# Interface mutations in a minibinder against a DUF1850 domain-containing protein

The target was a DUF1850 domain-containing protein.

Target sequence: MTALCISAGVASITLYVNSFTLAWMHSVEKIRWEEQWTIHDNALHVVLASVRGSGAGMEPPPDAHLINGTWQYTPHTPPLQTLRLAHSPFTQGYELCFGGECYALDALMPELLTLDTMVLEACER

Starting binder sequence: MSKIKLKAETEDGTKAEVELNEDGLVEKIKIETKDYSIEIEFLAQPLEDIRMILALYGIDLKDLQ

Predicted complex (target, then binder):
């Protein structure tokens, strides 16, 4: 069974889904970034990136398209077994979206309130 | 004493199971919906401390039995 495994310290989540969205805010410009990920072949595959905001401080990739105020492009990230995310208690952290809802990762895993790293992995159960 | 499992189900079919250790502390939560299932494991903590986690899925702590 396809799953996303999330761990931080002794806490862990096993989420049985085939896809999820990872989202976060750029800390200075308050620009929302979203990445759509799929899970297959025991790896995490990012399939679409979206940047929502009036102006990122960065040049979009050549293949980016502007759709309703959102830049969309396909990242060149290779498939990953493991994704390490930094967490700071002093900034808005990551959101994970699945089942039609988005959740702050530190609400799903309160242990992140005291830790600075989380690990996402493709895991089959 | 063996572990105790408390359960709840919402009207829209979301099922929750909370696993208590020998000291009456929660170590594991399982949530199952029509769209996904999720298992959460953490350092043992009082039942009241998972109220907000359960609320994310529409589960009221008082409905566990």
């Amino acid at each position: 069974m396809t799953a996303l495994c999330i761990s931080a310290g002794v806490a862990s989540i096993t989420l049985y889904v085939n896809s999820f969205t990872l989202a976060w805010m750029h800390s200075v410009e308050k620009i929302r970034w979203e990445e759509q990920w799929t899970i297959h072949d025991n790896a995490l595959h990012v399939v679409l990136a979206s940047v929502r905001g009036s102006g990122a401080g960065m040049e979009p990739p050549p293949d980016a398209h502007l759709i309703n105020g959102t830049w969309q492009y396909t990242p060149h990230t290779p498939p990953l077994q493991t994704l390490r995310l930094a967490h700071s208690p002093f900034t808005q952290g990551y959101e994970l979206c699945f089942g039609g809802e988005c959740y702050a990762l530190d609400a799903l895993m309160p242990e992140l309130l005291t830790l600075d790293t989380m690990v996402l992995e493709a895991c089959e159960r | 004493m063996s572990k105790i499992k408390l359960k709840a189900e919402t009207e829209d079919g979301t099922k929750a199971e909370v696993e208590l250790n020998e000291d009456g502390l929660v170590e594991k939560i399982k949530i199952e919906t029509k769209d996904y299932s999720i298992e959460i494991e953490f350092l043992a903590q009082p039942l009241e401390d998972i109220r907000m986690i359960l609320a994310l899925y529409g589960i009221d702590l008082k409905d566990l039995q």

All structures and binding outcomes were computational predictions, and none was measured.

## Trial 1

Mutating the starting binder's Tyr36 to Ile, Ser37 to Leu and Glu41 to Met was predicted to be strongly deleterious. Tyr36, in a loop, had rested against target Leu15, Phe98 and Gly99, while residues 37 and 41, in the binder's fourth strand, had formed backbone hydrogen bonds with target Tyr16 and Ser12. The variant could not be placed reliably, perhaps because it lacked the aromatic ring.

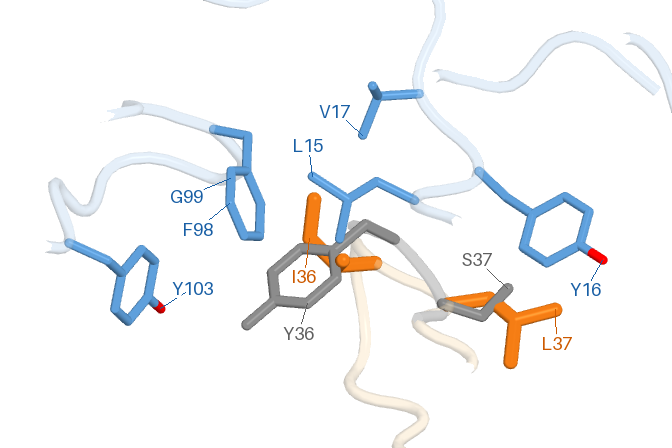
Tyr36 to Ile and Ser37 to Leu (old side chains gray, new orange) near target Leu15, Tyr16 and Phe98 (blue). Dashes in these pictures mark polar contacts in a single prediction; the text follows the consensus of the predictions, so the two can differ.

## Trial 2

With Ile38 changed to Gln and Glu39 to Ile, predicted affinity decreased sharply. In the strand, Ile38 had contacted target Ile13 and Leu15, and Glu39 had lain against target Tyr16. No dependable complex emerged, possibly because a polar amide suited the hydrophobic surface at position 38 poorly.

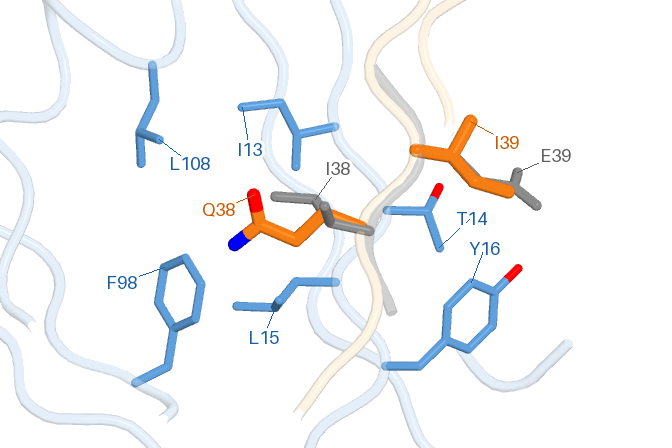
Ile38 to Gln and Glu39 to Ile, with target Ile13, Leu15 and Tyr16.

## Trial 3

The variant carrying Tyr36 to His and Glu39 to Asp came out behind in the prediction. His36 still touched target Leu15 and Phe98 but not Gly99. Asp39 hydrogen-bonded to target Tyr16 instead of packing against it, and binder Ile53 reached target Leu108. The smaller, more polar ring may have covered its site less well.

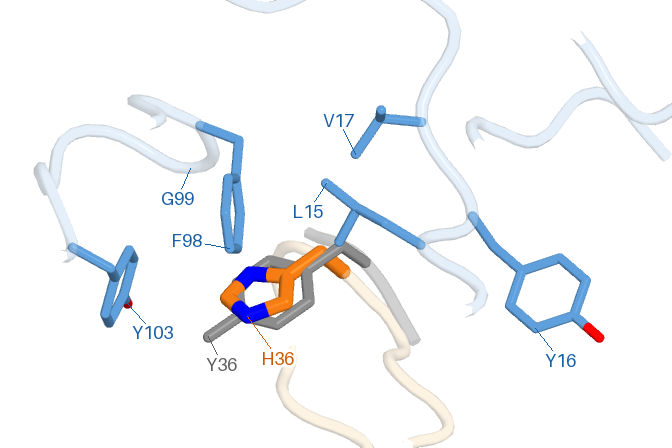
Tyr36 to His beside target Leu15, Phe98 and Gly99.

## Trial 4

Changing Asp35 to Leu and Tyr36 to Arg greatly decreased predicted affinity. Asp35 had only grazed target Gly99, so the likelier cause was the charge replacing a ring beside target Leu15 and Phe98. The new contacts could not be assigned.

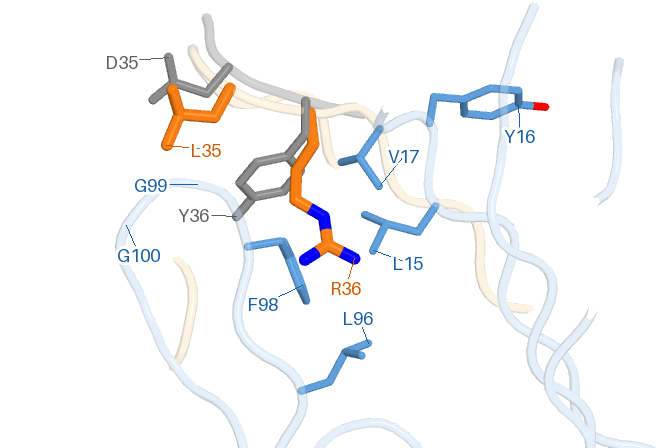
Asp35 to Leu and Tyr36 to Arg near target Leu15, Phe98 and Gly99.

## Trial 5

Together, Tyr36 to Lys and Ile40 to Val were predicted to be highly deleterious. The binding geometry became uncertain. Lysine removed the ring next to target Phe98, and valine shortened the side chain that had met target Ile13, so either could have weakened hydrophobic packing.

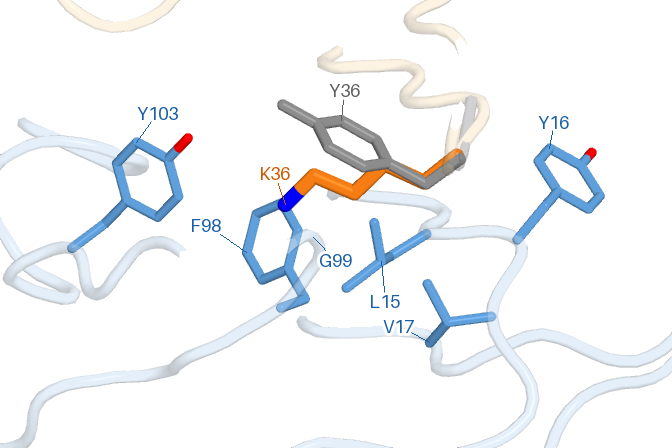
Tyr36 to Lys, with target Leu15, Phe98 and Gly99.

## Trial 6

With Asp35 mutated to Glu, Tyr36 to Phe and Ser37 to Lys, predicted affinity increased sharply. Glu35 made fuller contact with target Gly99, and Phe36 retained target Leu15, Phe98 and Gly99 without a hydroxyl. Lys37 kept its backbone bond to target Tyr16 and now also packed against that residue. Longer side chains and a less polar ring may both have helped. This variant became the working design.

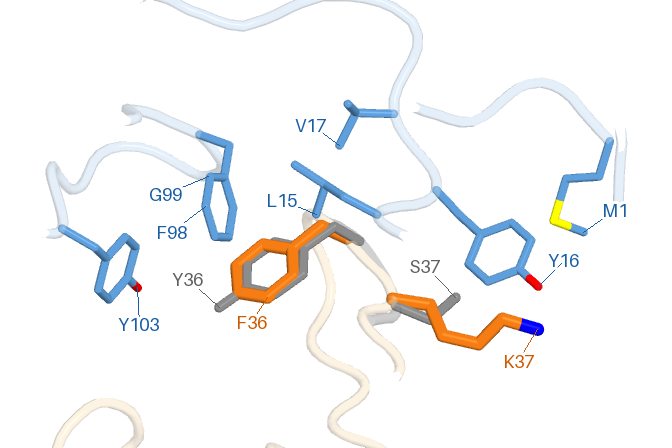
Tyr36 to Phe and Ser37 to Lys near target Leu15, Tyr16 and Phe98.

## Trial 7

The combination of Glu35 to Ser, Leu43 to Val and Leu56 to Lys came out far behind the working design in the prediction. Ser35 scarcely reached target Gly99, and Lys56, in the binder's helix, kept target Tyr103 but lost Ala107. Val43 still met target Val10 and added a backbone hydrogen bond to Glu111. This and new contacts with target Ser12 and Pro110 apparently could not offset the lost packing.

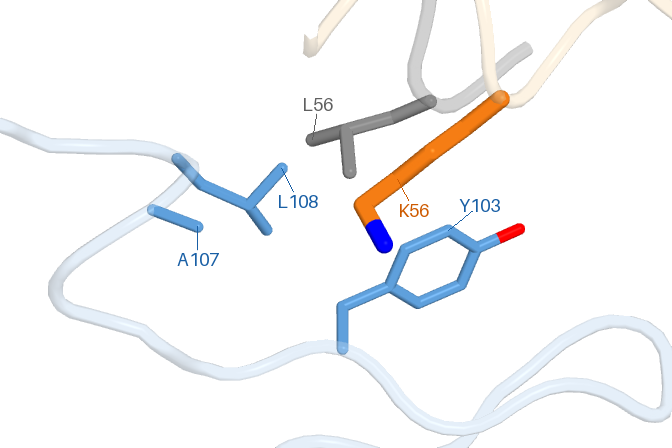
Leu56 to Lys beside target Tyr103, Ala107 and Leu108.

## Trial 8

Mutating Ile38 to Met and Glu41 to Lys was predicted to be about neutral, and neither was kept. Met38 retained target Ile13 and Leu15 and added Phe98, Lys41 preserved the backbone bond to target Ser12, and binder Leu43 lost target Val10. Position 38 seemed to tolerate another sizeable hydrophobic residue.

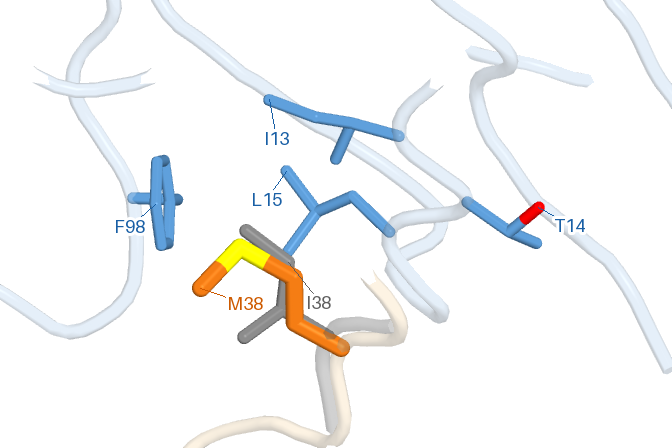
Ile38 to Met, with target Ile13, Leu15 and Phe98.

## Trial 9

A large decrease in predicted affinity followed Glu35 to Asp, Ile38 to Glu and Leu43 to Asn. The original residues had contacted target Gly99, Ile13, Leu15 and Val10, but the variant had no reliable placement. Burying a carboxylate against target Ile13 and Leu15 would probably have been costly.

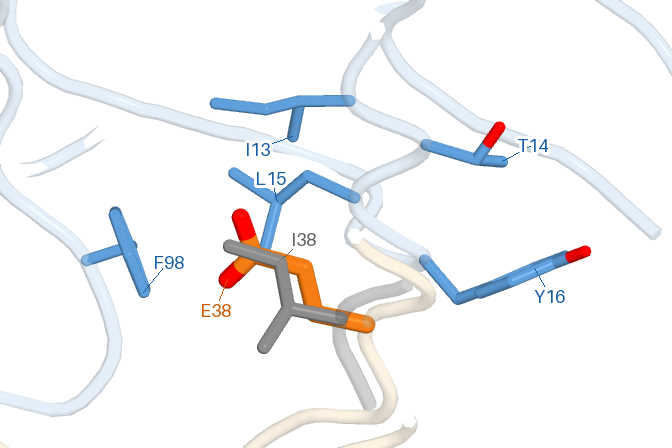
Ile38 to Glu near target Ile13 and Leu15.

## Trial 10

Combined with Glu41 to Lys, the mutations Glu35 to Asp and Ile38 to Glu were again predicted to be strongly deleterious. The interface was left undefined. Lys41 had been tolerated in trial 8 and Asp35 had allowed a defined complex in the starting binder, which pointed to the charge at position 38.

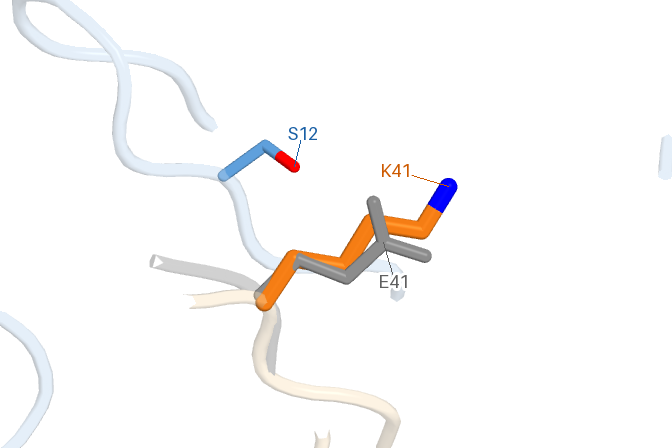
Glu41 to Lys beside target Ser12.

## Trial 11

The variant with Leu43 to Lys and Tyr57 to Val came out ahead in the prediction and became the working design. Loop residue 43 exchanged packing against target Val10 for a backbone hydrogen bond to target Glu111. Helix residue 57 lost target Tyr103 and found no stable partner. These contacts did not readily explain the gain.

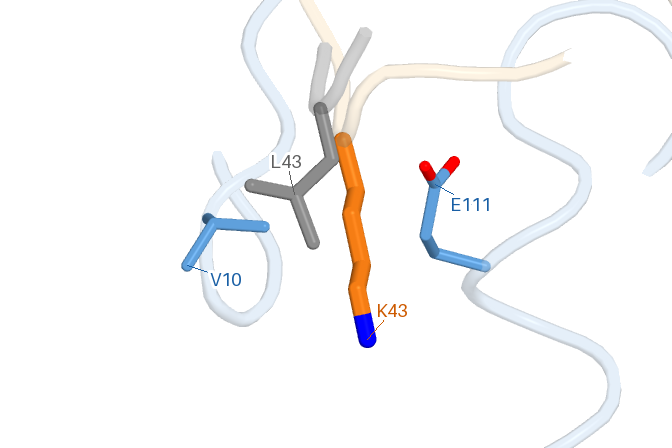
Leu43 to Lys, with target Val10 and Glu111.

## Trial 12

Changing Phe36 to Met, Ile40 to Gln and Phe42 to His decreased predicted affinity steeply. No trustworthy arrangement was obtained. Phe42 had only brushed the target, so losing the ring beside target Phe98 or placing an amide beside target Ile13 seemed the likelier cause.

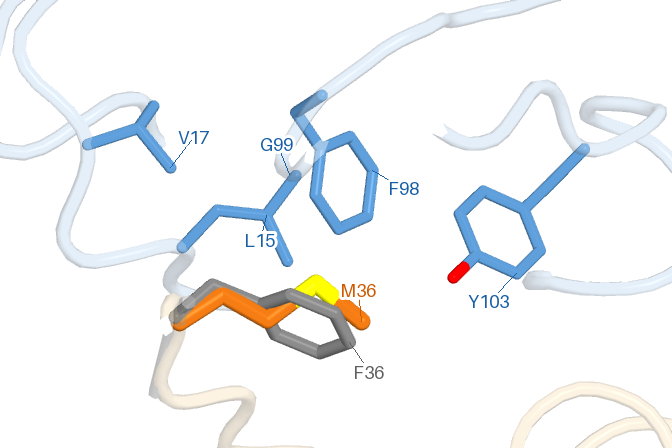
Phe36 to Met near target Leu15, Phe98 and Gly99.

## Trial 13

Jointly, Glu35 to Tyr, Lys37 to Met and Glu41 to Tyr were predicted to be deleterious. Their respective contacts with target Gly99, Tyr16 and Ser12 persisted, and binder Glu39 gained a hydrogen bond to target Tyr16. The contacts left the decline unexplained.

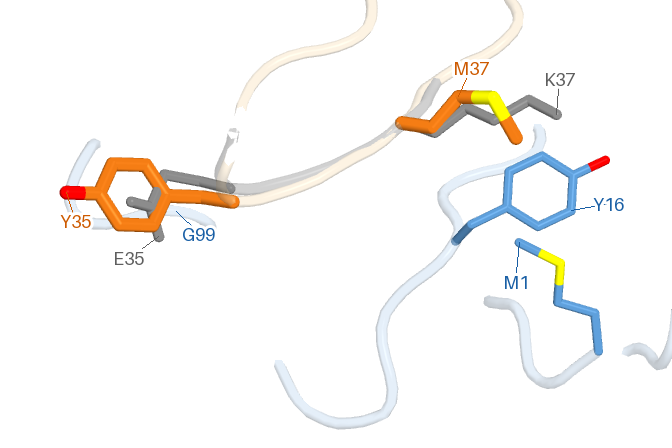
Glu35 to Tyr and Lys37 to Met, with target Met1, Tyr16 and Gly99.

## Trial 14

With Lys37 mutated to Pro and Ile50 to Val, the binder came out far behind in the prediction. Ile50, in the helix, had made no lasting target contact, whereas Lys37 had paired with the backbone of target Tyr16. Proline lacks an amide hydrogen and distorts strands, which may explain why no clear binding mode remained.

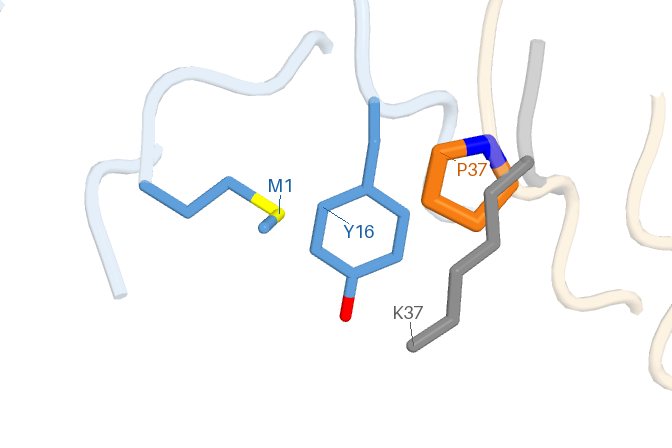
Lys37 to Pro beside target Met1 and Tyr16.

## Trial 15

The mutations Lys37 to Leu, Glu39 to Tyr and Ile40 to Ser greatly decreased predicted affinity. Lys37 and Glu39 had both lain against target Tyr16, and Ile40 against target Ile13. The new geometry was uncertain, but small, polar serine was plausibly a poor partner for that isoleucine.

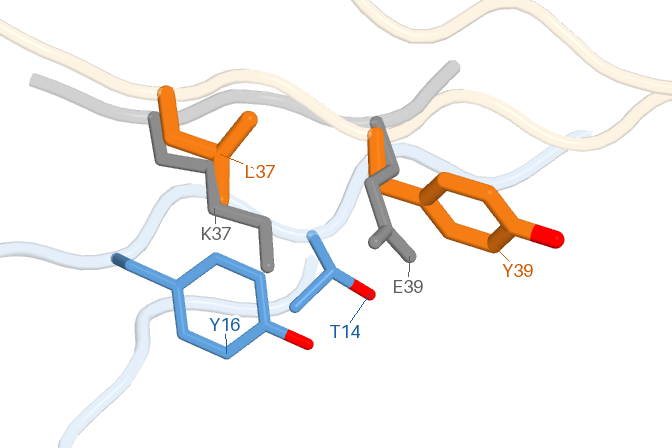
Lys37 to Leu and Glu39 to Tyr near target Thr14 and Tyr16.

## Trial 16

Introducing Phe36 to Val, Lys37 to Trp and Phe42 to His was predicted to be severely deleterious. As in every earlier variant without a ring at position 36, the complex was poorly defined. Lost packing against target Leu15 and Phe98 was a possible cause, as was added bulk beside target Tyr16.

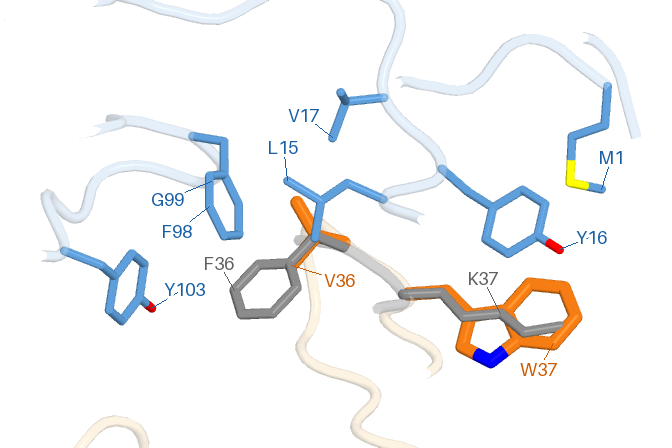
Phe36 to Val and Lys37 to Trp, with target Leu15, Tyr16 and Phe98.

## Trial 17

After Ile40 to Tyr, Glu41 to Ile and Lys43 to Phe, predicted affinity decreased. Tyr40 kept target Ile13 and hydrogen-bonded to the backbone of target Leu108, which binder Leu56 now also touched. Ile41 stayed paired with target Ser12. Phe43 only skimmed target Val10 and lost the bond to Glu111, which may have outweighed the gains.

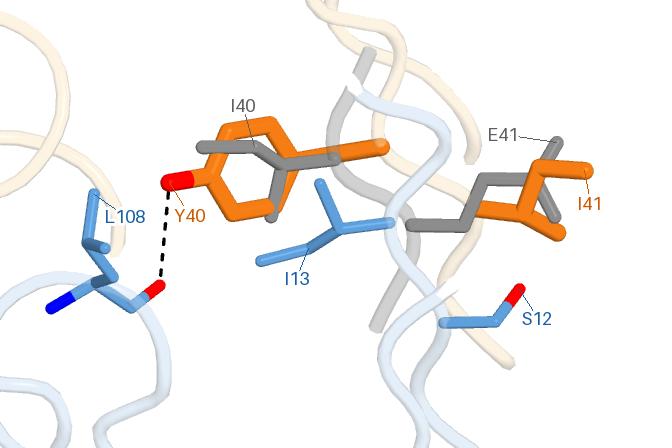
Ile40 to Tyr and Glu41 to Ile near target Ser12, Ile13 and Leu108.

## Trial 18

Mutating Phe36 to Trp and Val57 to Phe was predicted to be beneficial, and both entered the working design. Trp36 retained only target Phe98, and binder Glu35 and Lys43 lost their contacts with target Gly99 and Glu111. Phe57, however, reached target Tyr103 and Leu108, where valine had made no stable contact. This hydrophobic packing may have driven the gain, although neither mutation was tested alone.

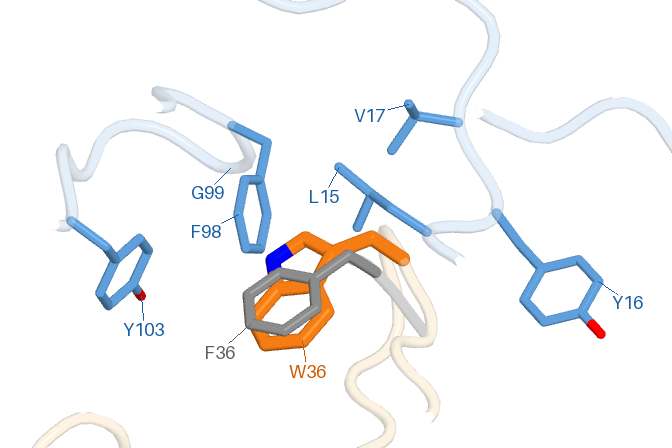
Phe36 to Trp beside target Leu15, Phe98 and Tyr103.

## Trial 19

The pair Ile38 to Val and Glu39 to Trp came out behind in the prediction. Trp39 preserved the contacts with target Thr14 and Tyr16, and binder Lys37 gained target Met1. Val38 kept target Leu15 but lost Ile13, suggesting that it was too short to span both.

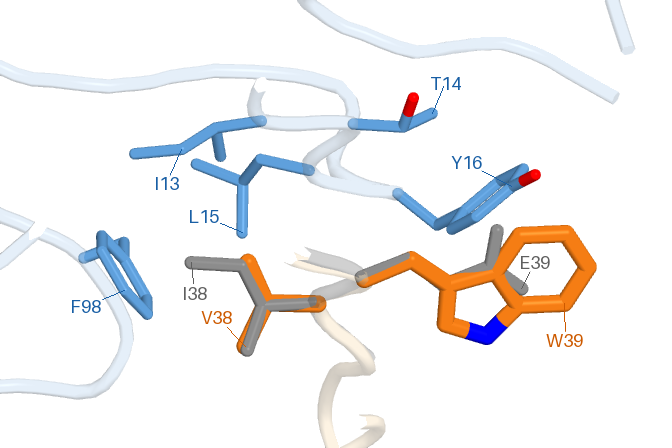
Ile38 to Val and Glu39 to Trp, with target Ile13, Leu15 and Tyr16.

## Final design and target preferences

The best design, from trial 18, came out far ahead of the start in the prediction and had a confidently modelled interface. It carried Asp35 to Glu, Tyr36 to Trp, Ser37 to Lys, Leu43 to Lys and Tyr57 to Phe.

Final binder sequence: MSKIKLKAETEDGTKAEVELNEDGLVEKIKIETKEWKIEIEFKAQPLEDIRMILALFGIDLKDLQ

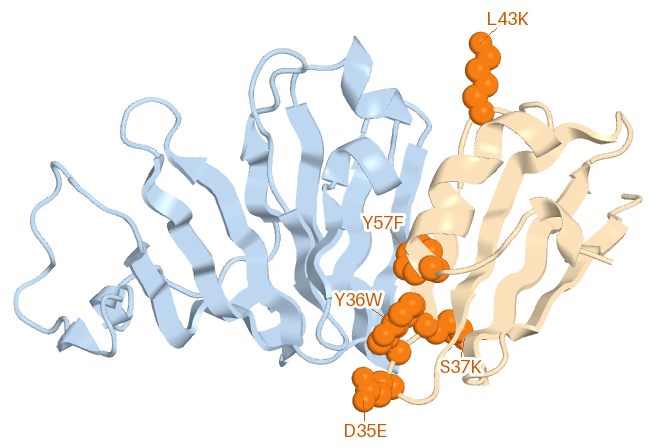
The final complex, with the target pale blue, the binder pale orange and side chains that differ from the start as orange spheres.

The predictions favored a binder strand whose residues 37, 39 and 41 paired through the backbone with target Tyr16, Thr14 and Ser12, with long side chains (Lys37 and Glu39) lying against that tyrosine. Between them, they favored Ile or Met at 38 over target Ile13 and Leu15, and Ile at 40. Binder position 36 fared best with a large aromatic ring against target Phe98. In the binder's helix, hydrophobic Ile53, Leu56 and Phe57 covered target Tyr103, Ala107, Leu108 and Pro110.

The predictions disfavored variants with non-aromatic residues at 36, proline at 37, polar or shortened side chains at 38 or 40, or lysine at 56. Because every trial combined mutations, these preferences for individual positions remained inferences.